# Fitting a minibinder to the helical face of an HPt domain

How does a small protein cover a patch of aromatic and aliphatic side chains while also accommodating the charges around it? That is the problem posed by this largely helical site on an HPt domain-containing protein from Cytophagales.

Target sequence: MRTFRMSTDTARRPLFIDFDAYTDGDPEFKKEITDLMIDNLQEMQQVLQIASKQNDLALFQKVCHKIKATLDMLEDKELLEVVAQLKISMADAELVKLLDRLCIDIIASLNESK

Starting minibinder, 87 residues: SERLEELLHLPIVGYELILQGIEPAKKALRKAGEEFVEEARERPEEFQELMREVAEEGPEDELAQKVAAAGGDLEKVAEVLEEAANA

Structure prediction before any mutation:
Amino acid sequence: MRTFRMSTDTARRPLFIDFDAYTDGDPEFKKEITDLMIDNLQEMQQVLQIASKQNDLALFQKVCHKIKATLDMLEDKELLEVVAQLKISMADAELVKLLDRLCIDIIASLNESK
Amino acid sequence: SERLEELLHLPIVGYELILQGIEPAKKALRKAGEEFVEEARERPEEFQELMREVAEEGPEDELAQKVAAAGGDLEKVAEVLEEAANA
Repeated sequence: MRTFRMSTDTARRPLFIDFDAYTDGDPEFKKEITDLMIDNLQEMQQVLQIASKQNDLALFQKVCHKIKATLDMLEDKELLEVVAQLKISMADAELVKLLDRLCIDIIASLNESK
Repeated sequence: SERLEELLHLPIVGYELILQGIEPAKKALRKAGEEFVEEARERPEEFQELMREVAEEGPEDELAQKVAAAGGDLEKVAEVLEEAANA
């Protein structure tokens, strides 16, 4: 059932994070982890572009290690799967494009959840 | 058990948030760690199985590594989780 989320110009990608599990309903805590997650995904996007252009797998692996808490909190299986594949090889240009788009969609959803 | 595994996940993520400067994560980690210890104390065989699994995984998460090093000693695990909440 995807009709409602696809019918507006709002974020089309669901968030799988259980904010209450981490924040116990604290709105300032939710804002802090949301801002962290946005910043981390933006950093991964920037590094993804550099690493894929230079074929520098270690650079991409390093940013993924740095932002591991964000990736784990999001619990987005498609995101995690694409990240895992790109940590092994950056040769697939379609996976690079897919990861960038996933980041865009998740960031939009995070901004709307604030 | 699935319940204990889920309860251990929260302190592990919470610790990484503390390392990134998210101060409110300290209280969340402390609460989650206490909850894990309470459940583990009531389910000692499941706790031992979980600790064996964590040790075999060879986790990269810093707190998970410290928990694995406690060798299945629940009192030591409780100390590790409490110390992590104060980082």

All structures and effects described here come from computation, not measurement. Each mutant is built from and compared with the template, meaning the best design so far, and all changes are in the binder.

## Contacts near the target's Tyr22 and Asp24

The binder's Lys31, in helix 2, forms a salt bridge with the target's Asp24. Does K31R leave affinity intact?

Prediction: Yes, computed affinity is about the same, and the template keeps lysine. Arginine preserves the bridge and adds a hydrogen bond to the backbone of the target's Ala21, to no evident benefit.

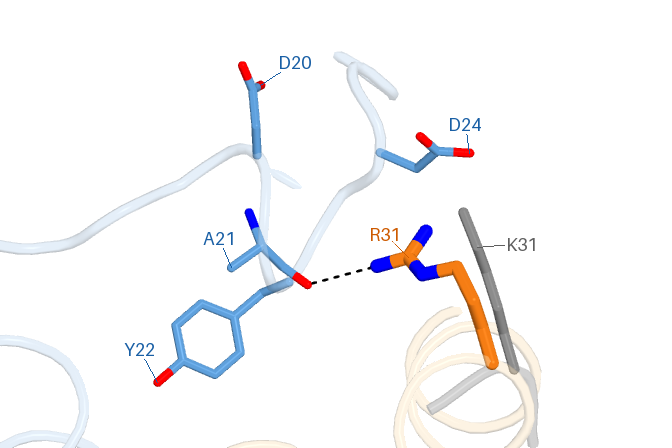
K31R, with the old side chain gray, the new one orange, and the target's Asp20, Ala21, Tyr22 and Asp24 blue. Only one of the repeated predictions is pictured each time, with dashes for its possible hydrogen bonds; the description keeps to bonds found in a majority of the models.

What does K31P, replacing that same bridging lysine, do to the interaction?

Prediction: It greatly loosens the modelled interaction, leaving no reliable pose. Proline has neither a positive charge nor a backbone NH, so it probably costs both the bridge and some helix stability.

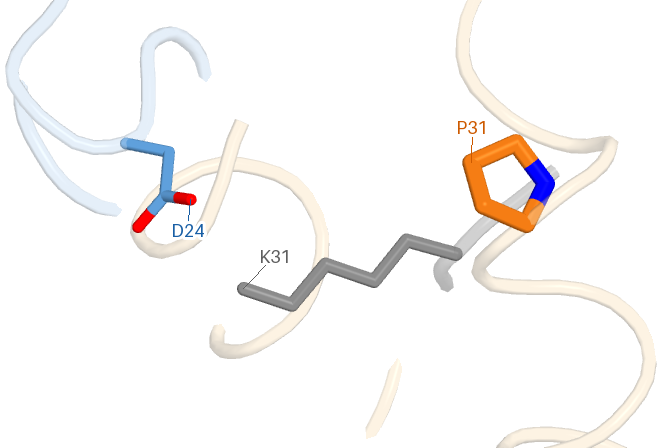
K31P laid onto the template's pose, beside the target's Asp24.

The binder's Leu10, in helix 1, rests against the target's Tyr22. If the template acquires L10F, which way does binding move?

Prediction: Probably nowhere, so leucine stays. Phenylalanine touches the target's Ala21 as well as Tyr22, suggesting room for a larger nonpolar group but little reward.

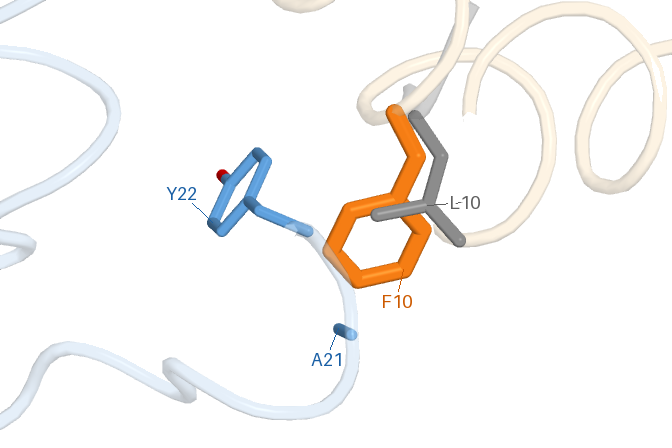
L10F beside the target's Ala21 and Tyr22.

Does affinity survive L10S, at the same contact with the target's Tyr22?

Prediction: No, expected affinity drops and the binder's placement becomes uncertain. Small, polar serine is presumably a poorer neighbor for this surface than leucine or phenylalanine.

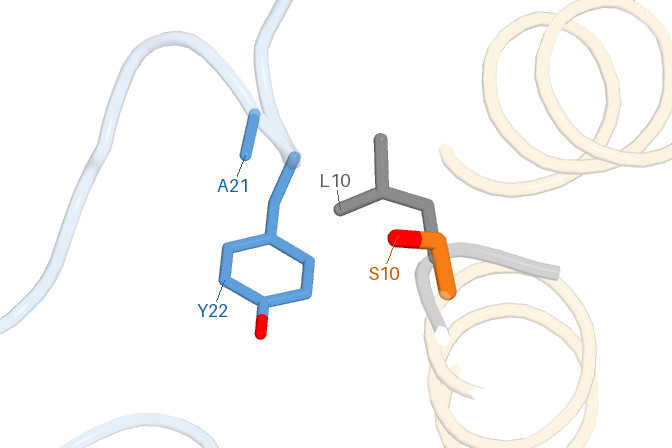
L10S near the target's Ala21 and Tyr22.

## The surface around the target's Phe29 and Met73

The binder's Val13 touches the target's Tyr22 and Met73, and its Ala28 touches the target's Phe29. What does V13M+A28I do to the interaction?

Prediction: It loosens the computed interaction, and no dependable pose emerges. Both side chains grow, so crowding is plausible, though either change could be responsible.

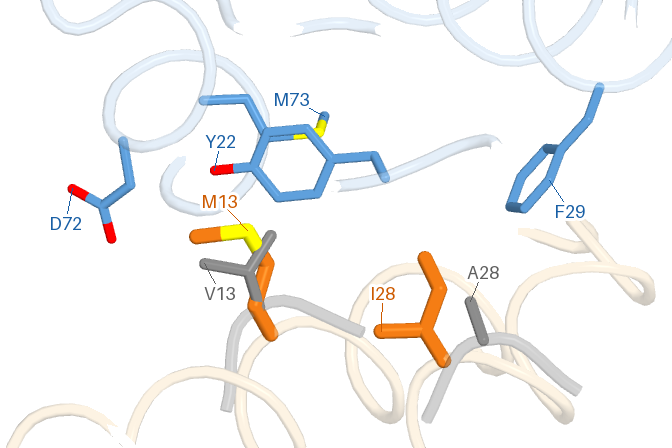
V13M+A28I with the target's Tyr22, Phe29, Asp72 and Met73.

The binder's Leu10, Gln20 and Ala28 meet the target's Tyr22, Leu36 and Phe29 respectively, while its loop residue Ile22 lies against the target's Phe29, Glu32 and Leu36. Where would L10N+Q20D+I22L+A28L send binding?

Prediction: Downward, most likely, with the docking unresolved. New polar groups beside nonpolar surfaces and altered side-chain shapes may both contribute.

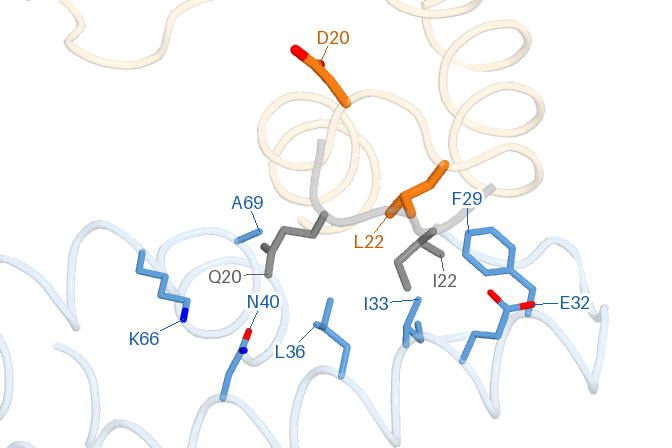
I22L and Q20D laid onto the template's pose, near the target's Phe29, Glu32, Leu36 and Asn40.

The binder's Ala25, in helix 2, sits against the target's Phe29. Does A25R preserve affinity?

Prediction: No, predicted affinity falls, and the complex has no trustworthy arrangement. A long, charged side chain probably fits badly where a methyl group meets the ring.

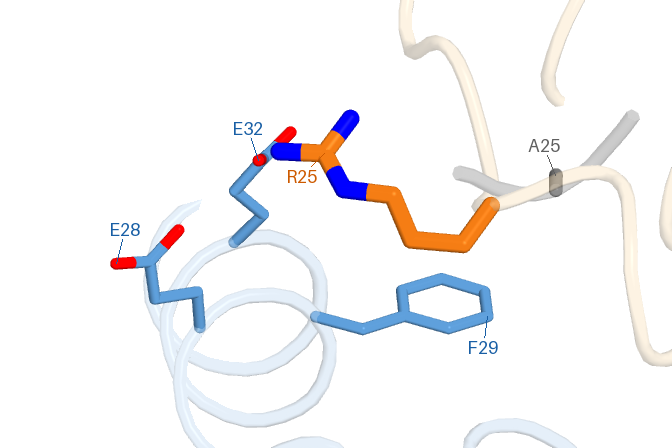
A25R laid onto the template's pose, with the target's Glu28, Phe29 and Glu32.

Between them, the binder's Val13 and Leu17 cover the target's Tyr22, Ile33 and Met73. Its Pro24 meets the target's Phe29 and Glu32, and its Lys31 pairs with the target's Asp24. How does V13A+L17V+P24G+K31E affect the interaction?

Prediction: The modelled interaction is far looser, without a settled pose. Three side chains shrink and a charge reverses, so lost packing and repulsion are both candidate causes.

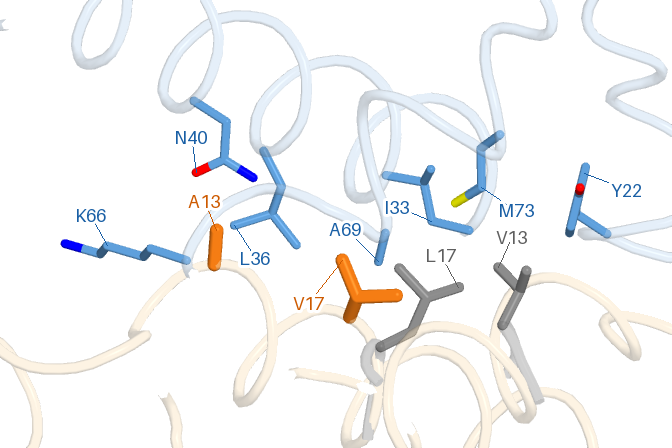
L17V and V13A with target residues including Tyr22, Ile33 and Met73.

## Helix 1 and its neighbors

The binder's Gly14, in helix 1, makes no lasting contact with the target. If the template acquires G14Q, which way does binding move?

Prediction: Sharply upward, most likely, and this mutant becomes the template. Gln14 hydrogen-bonds to the backbone of the target's Tyr22. The binder's Leu10 also reaches the target's Ala21, and its Gln20 hydrogen-bonds to the target's Asn40. Glutamine may help both through its own bond and by steadying the helix in place of flexible glycine.

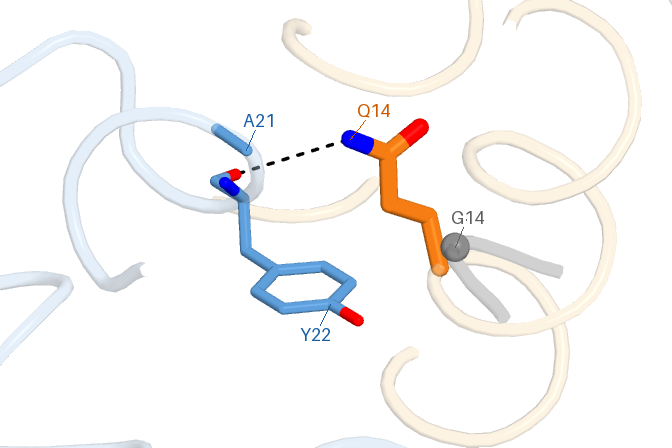
G14Q beside the target's Ala21 and Tyr22.

The binder's Leu17 now contacts the target's Phe29, Ile33 and Met73, and its Pro24 the target's Phe29 and Glu32. Does L17K+P24L leave affinity intact?

Prediction: No, computed affinity drops steeply and no clear binding mode remains. Burying lysine among nonpolar groups is probably costly, but the change at position 24 may share the blame.

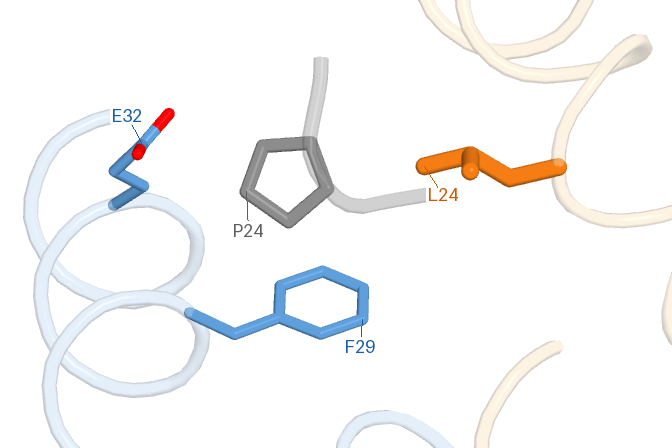
P24L laid onto the template's pose, by the target's Phe29 and Glu32.

The binder's Leu10 touches the target's Ala21 and Tyr22, and its Val13 the target's Tyr22 and Met73. What does L10F+V13P do to the interaction?

Prediction: It loosens the predicted interaction severely, leaving the pose in doubt. Since L10F alone is tolerated in the starting design, suspicion falls on proline distorting helix 1.

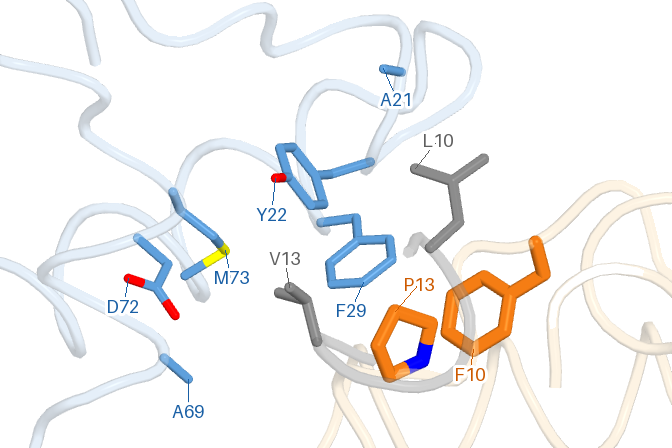
L10F+V13P with target residues including Ala21, Tyr22 and Met73.

The binder's Pro11 in helix 1 and Lys76 and Ala85 in helix 5 have no persistent target contacts, whereas its Leu10 lies on the target's Ala21 and Tyr22. Where would L10I+P11A+K76E+A85V take binding?

Prediction: Upward, most likely, and all four changes enter the template. Ile10 only grazes the target's Ala21, and the binder's Leu17 loses the target's Phe29, so contacts do not explain the gain. Removing a helical proline might help, but no mutant isolates that change.

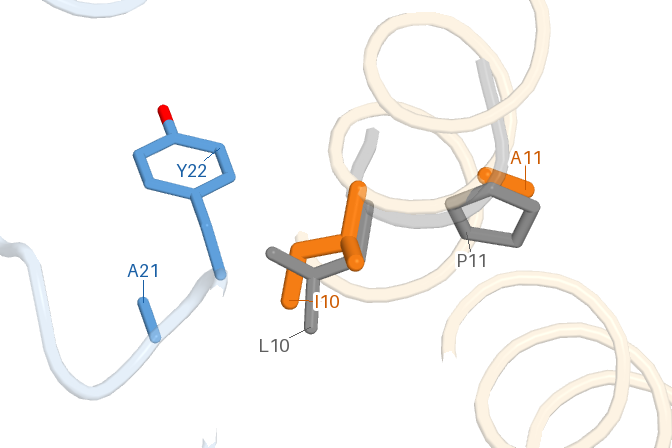
L10I and P11A near the target's Ala21 and Tyr22.

The binder's Val13 still meets the target's Tyr22 and Met73, while its Val85 has no regular partner on the target. Does affinity hold with V13I+V85P?

Prediction: Yes, expected affinity is about level, and the template is unchanged. Ile13 adds the target's Ala69, and the binder's Leu17 regains the target's Phe29. Either this packing adds little, or proline in helix 5 offsets it.

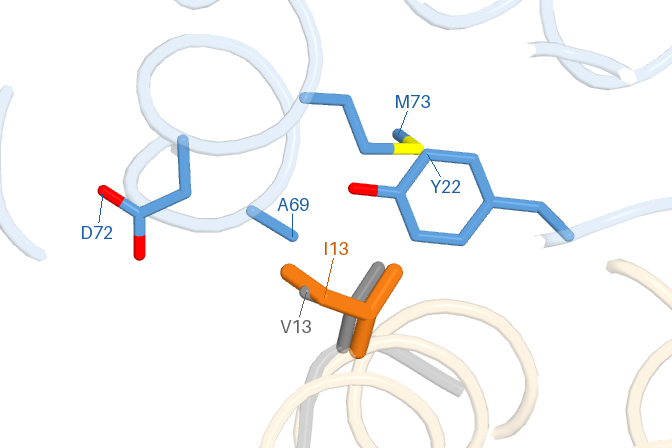
V13I among the target's Tyr22, Ala69, Asp72 and Met73.

## Across the helices and loops

The binder's Val13 lies on the target's Tyr22 and Met73, its Pro24 and Ala28 share the target's Phe29, and its loop residue Glu60 brushes the target's His65, Lys68 and Lys87. What does V13Y+P24M+A28D+E60T do to the interaction?

Prediction: It greatly weakens the modelled interaction, and the binder cannot be placed with confidence. Excess bulk and a carboxylate against an aromatic ring are plausible causes that cannot be separated here.

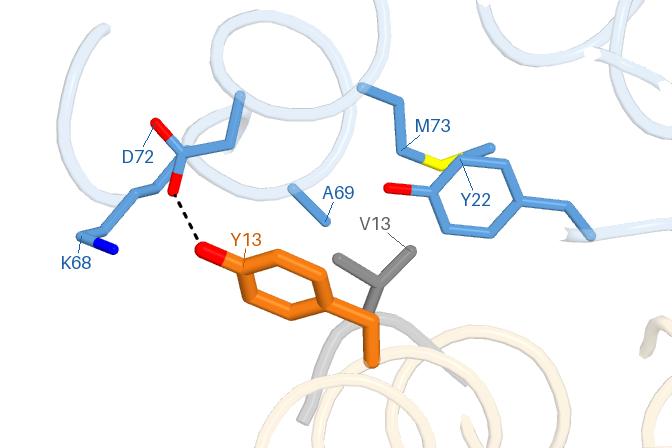
V13Y with the target's Tyr22, Lys68, Ala69, Asp72 and Met73.

The binder's Gln14 bonds to the target's Tyr22 backbone, its Gln20 meets the target's Leu36 and Asn40, and its Lys31 pairs with the target's Asp24. Its Ile18 has no stable target contact. Which way would binding move with Q14Y+I18A+Q20D+K31E?

Prediction: Far downward, most likely. Tyr14 keeps the backbone bond and lies against the target's Tyr22 and Phe29. However, the binder's Asp20 lacks the hydrogen bond, its Glu31 lacks the salt bridge, and its Ala28 leaves the target's Phe29. These losses may outweigh the new packing.

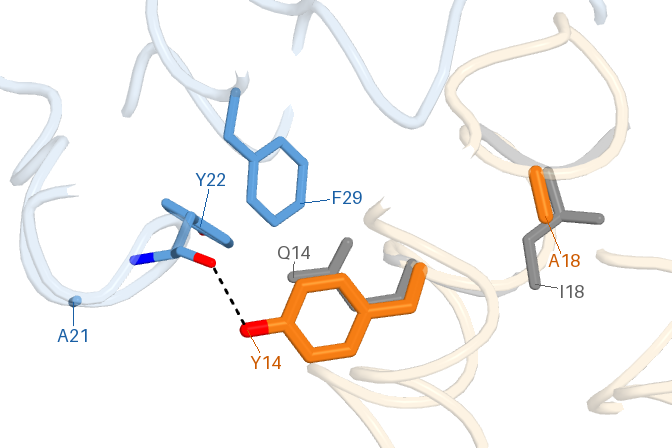
Q14Y and I18A near the target's Ala21, Tyr22 and Phe29.

In helix 1, the binder's Glu16 rests on the target's Ala69, and its Val13 on the target's Tyr22 and Met73. Does V13I+E16G leave affinity where it is?

Prediction: No, predicted affinity actually increases, and both changes are kept. Ile13 extends its contacts to the target's Ala69 and Asp72, while Gly16 hardly reaches Ala69. Fuller packing may help, as may removing a negative charge in the vicinity of Asp72, but neither change is tested alone.

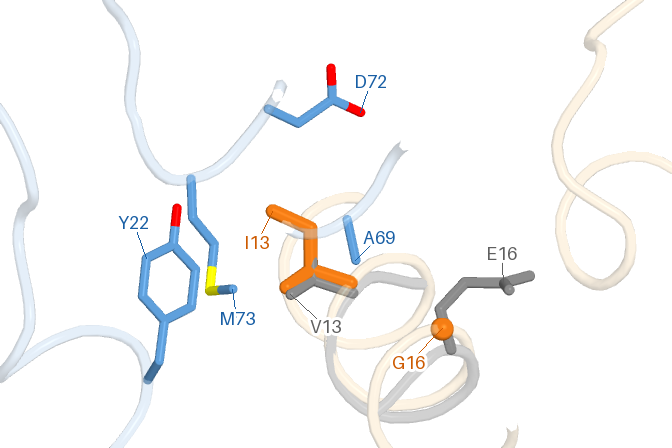
V13I+E16G with the target's Tyr22, Ala69, Asp72 and Met73.

## The whole interface

The best design carries L10I+P11A+V13I+G14Q+E16G+K76E+A85V. It has a confidently modelled interface and is predicted to bind far better than the start.

Final sequence: SERLEELLHIAIIQYGLILQGIEPAKKALRKAGEEFVEEARERPEEFQELMREVAEEGPEDELAQKVAAAGGDLEEVAEVLEEAVNA

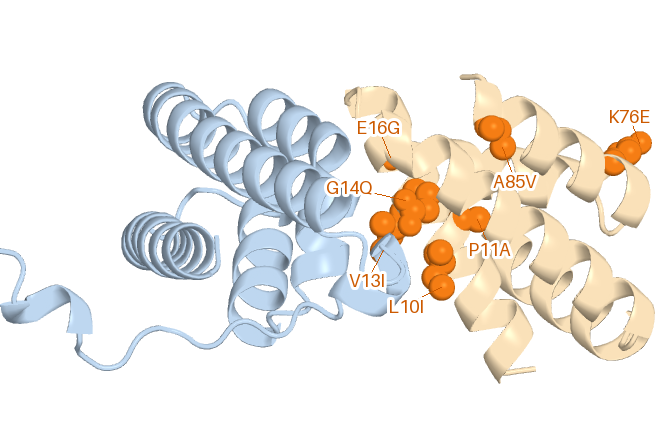
The final complex, with the target pale blue, the binder pale orange, and side chains that differ from the start as orange spheres.

What does this target want from a binder? The predictions favor a closely fitted nonpolar center. The binder's Ile13 and Leu17 cover the target's Tyr22, Phe29, Ile33, Ala69 and Met73, while its Ile22, Pro24, Ala25 and Ala28 gather around the target's Phe29. Binder position 10 appears to prefer a nonpolar side chain, and positions 25 and 28 small ones.

Around that center, they favor polar side chains long enough to reach a partner. The clearest single gain is the binder's Gln14, which bonds to the target's Tyr22 backbone. The binder's His9 and Gln20 hydrogen-bond to the target's Tyr22 and Asn40, and its Glu60 and Asp61 pair with the target's Lys87 and Lys68. Either lysine or arginine at binder position 31 serves the target's Asp24.

The predictions disfavor proline at binder position 31, serine at 10 and arginine at 25. Less certainly, because the changes come in groups, they argue against proline or tyrosine at 13, charge at 17 or 28, acidic residues at 20 or 31, and shrinking several central side chains at once.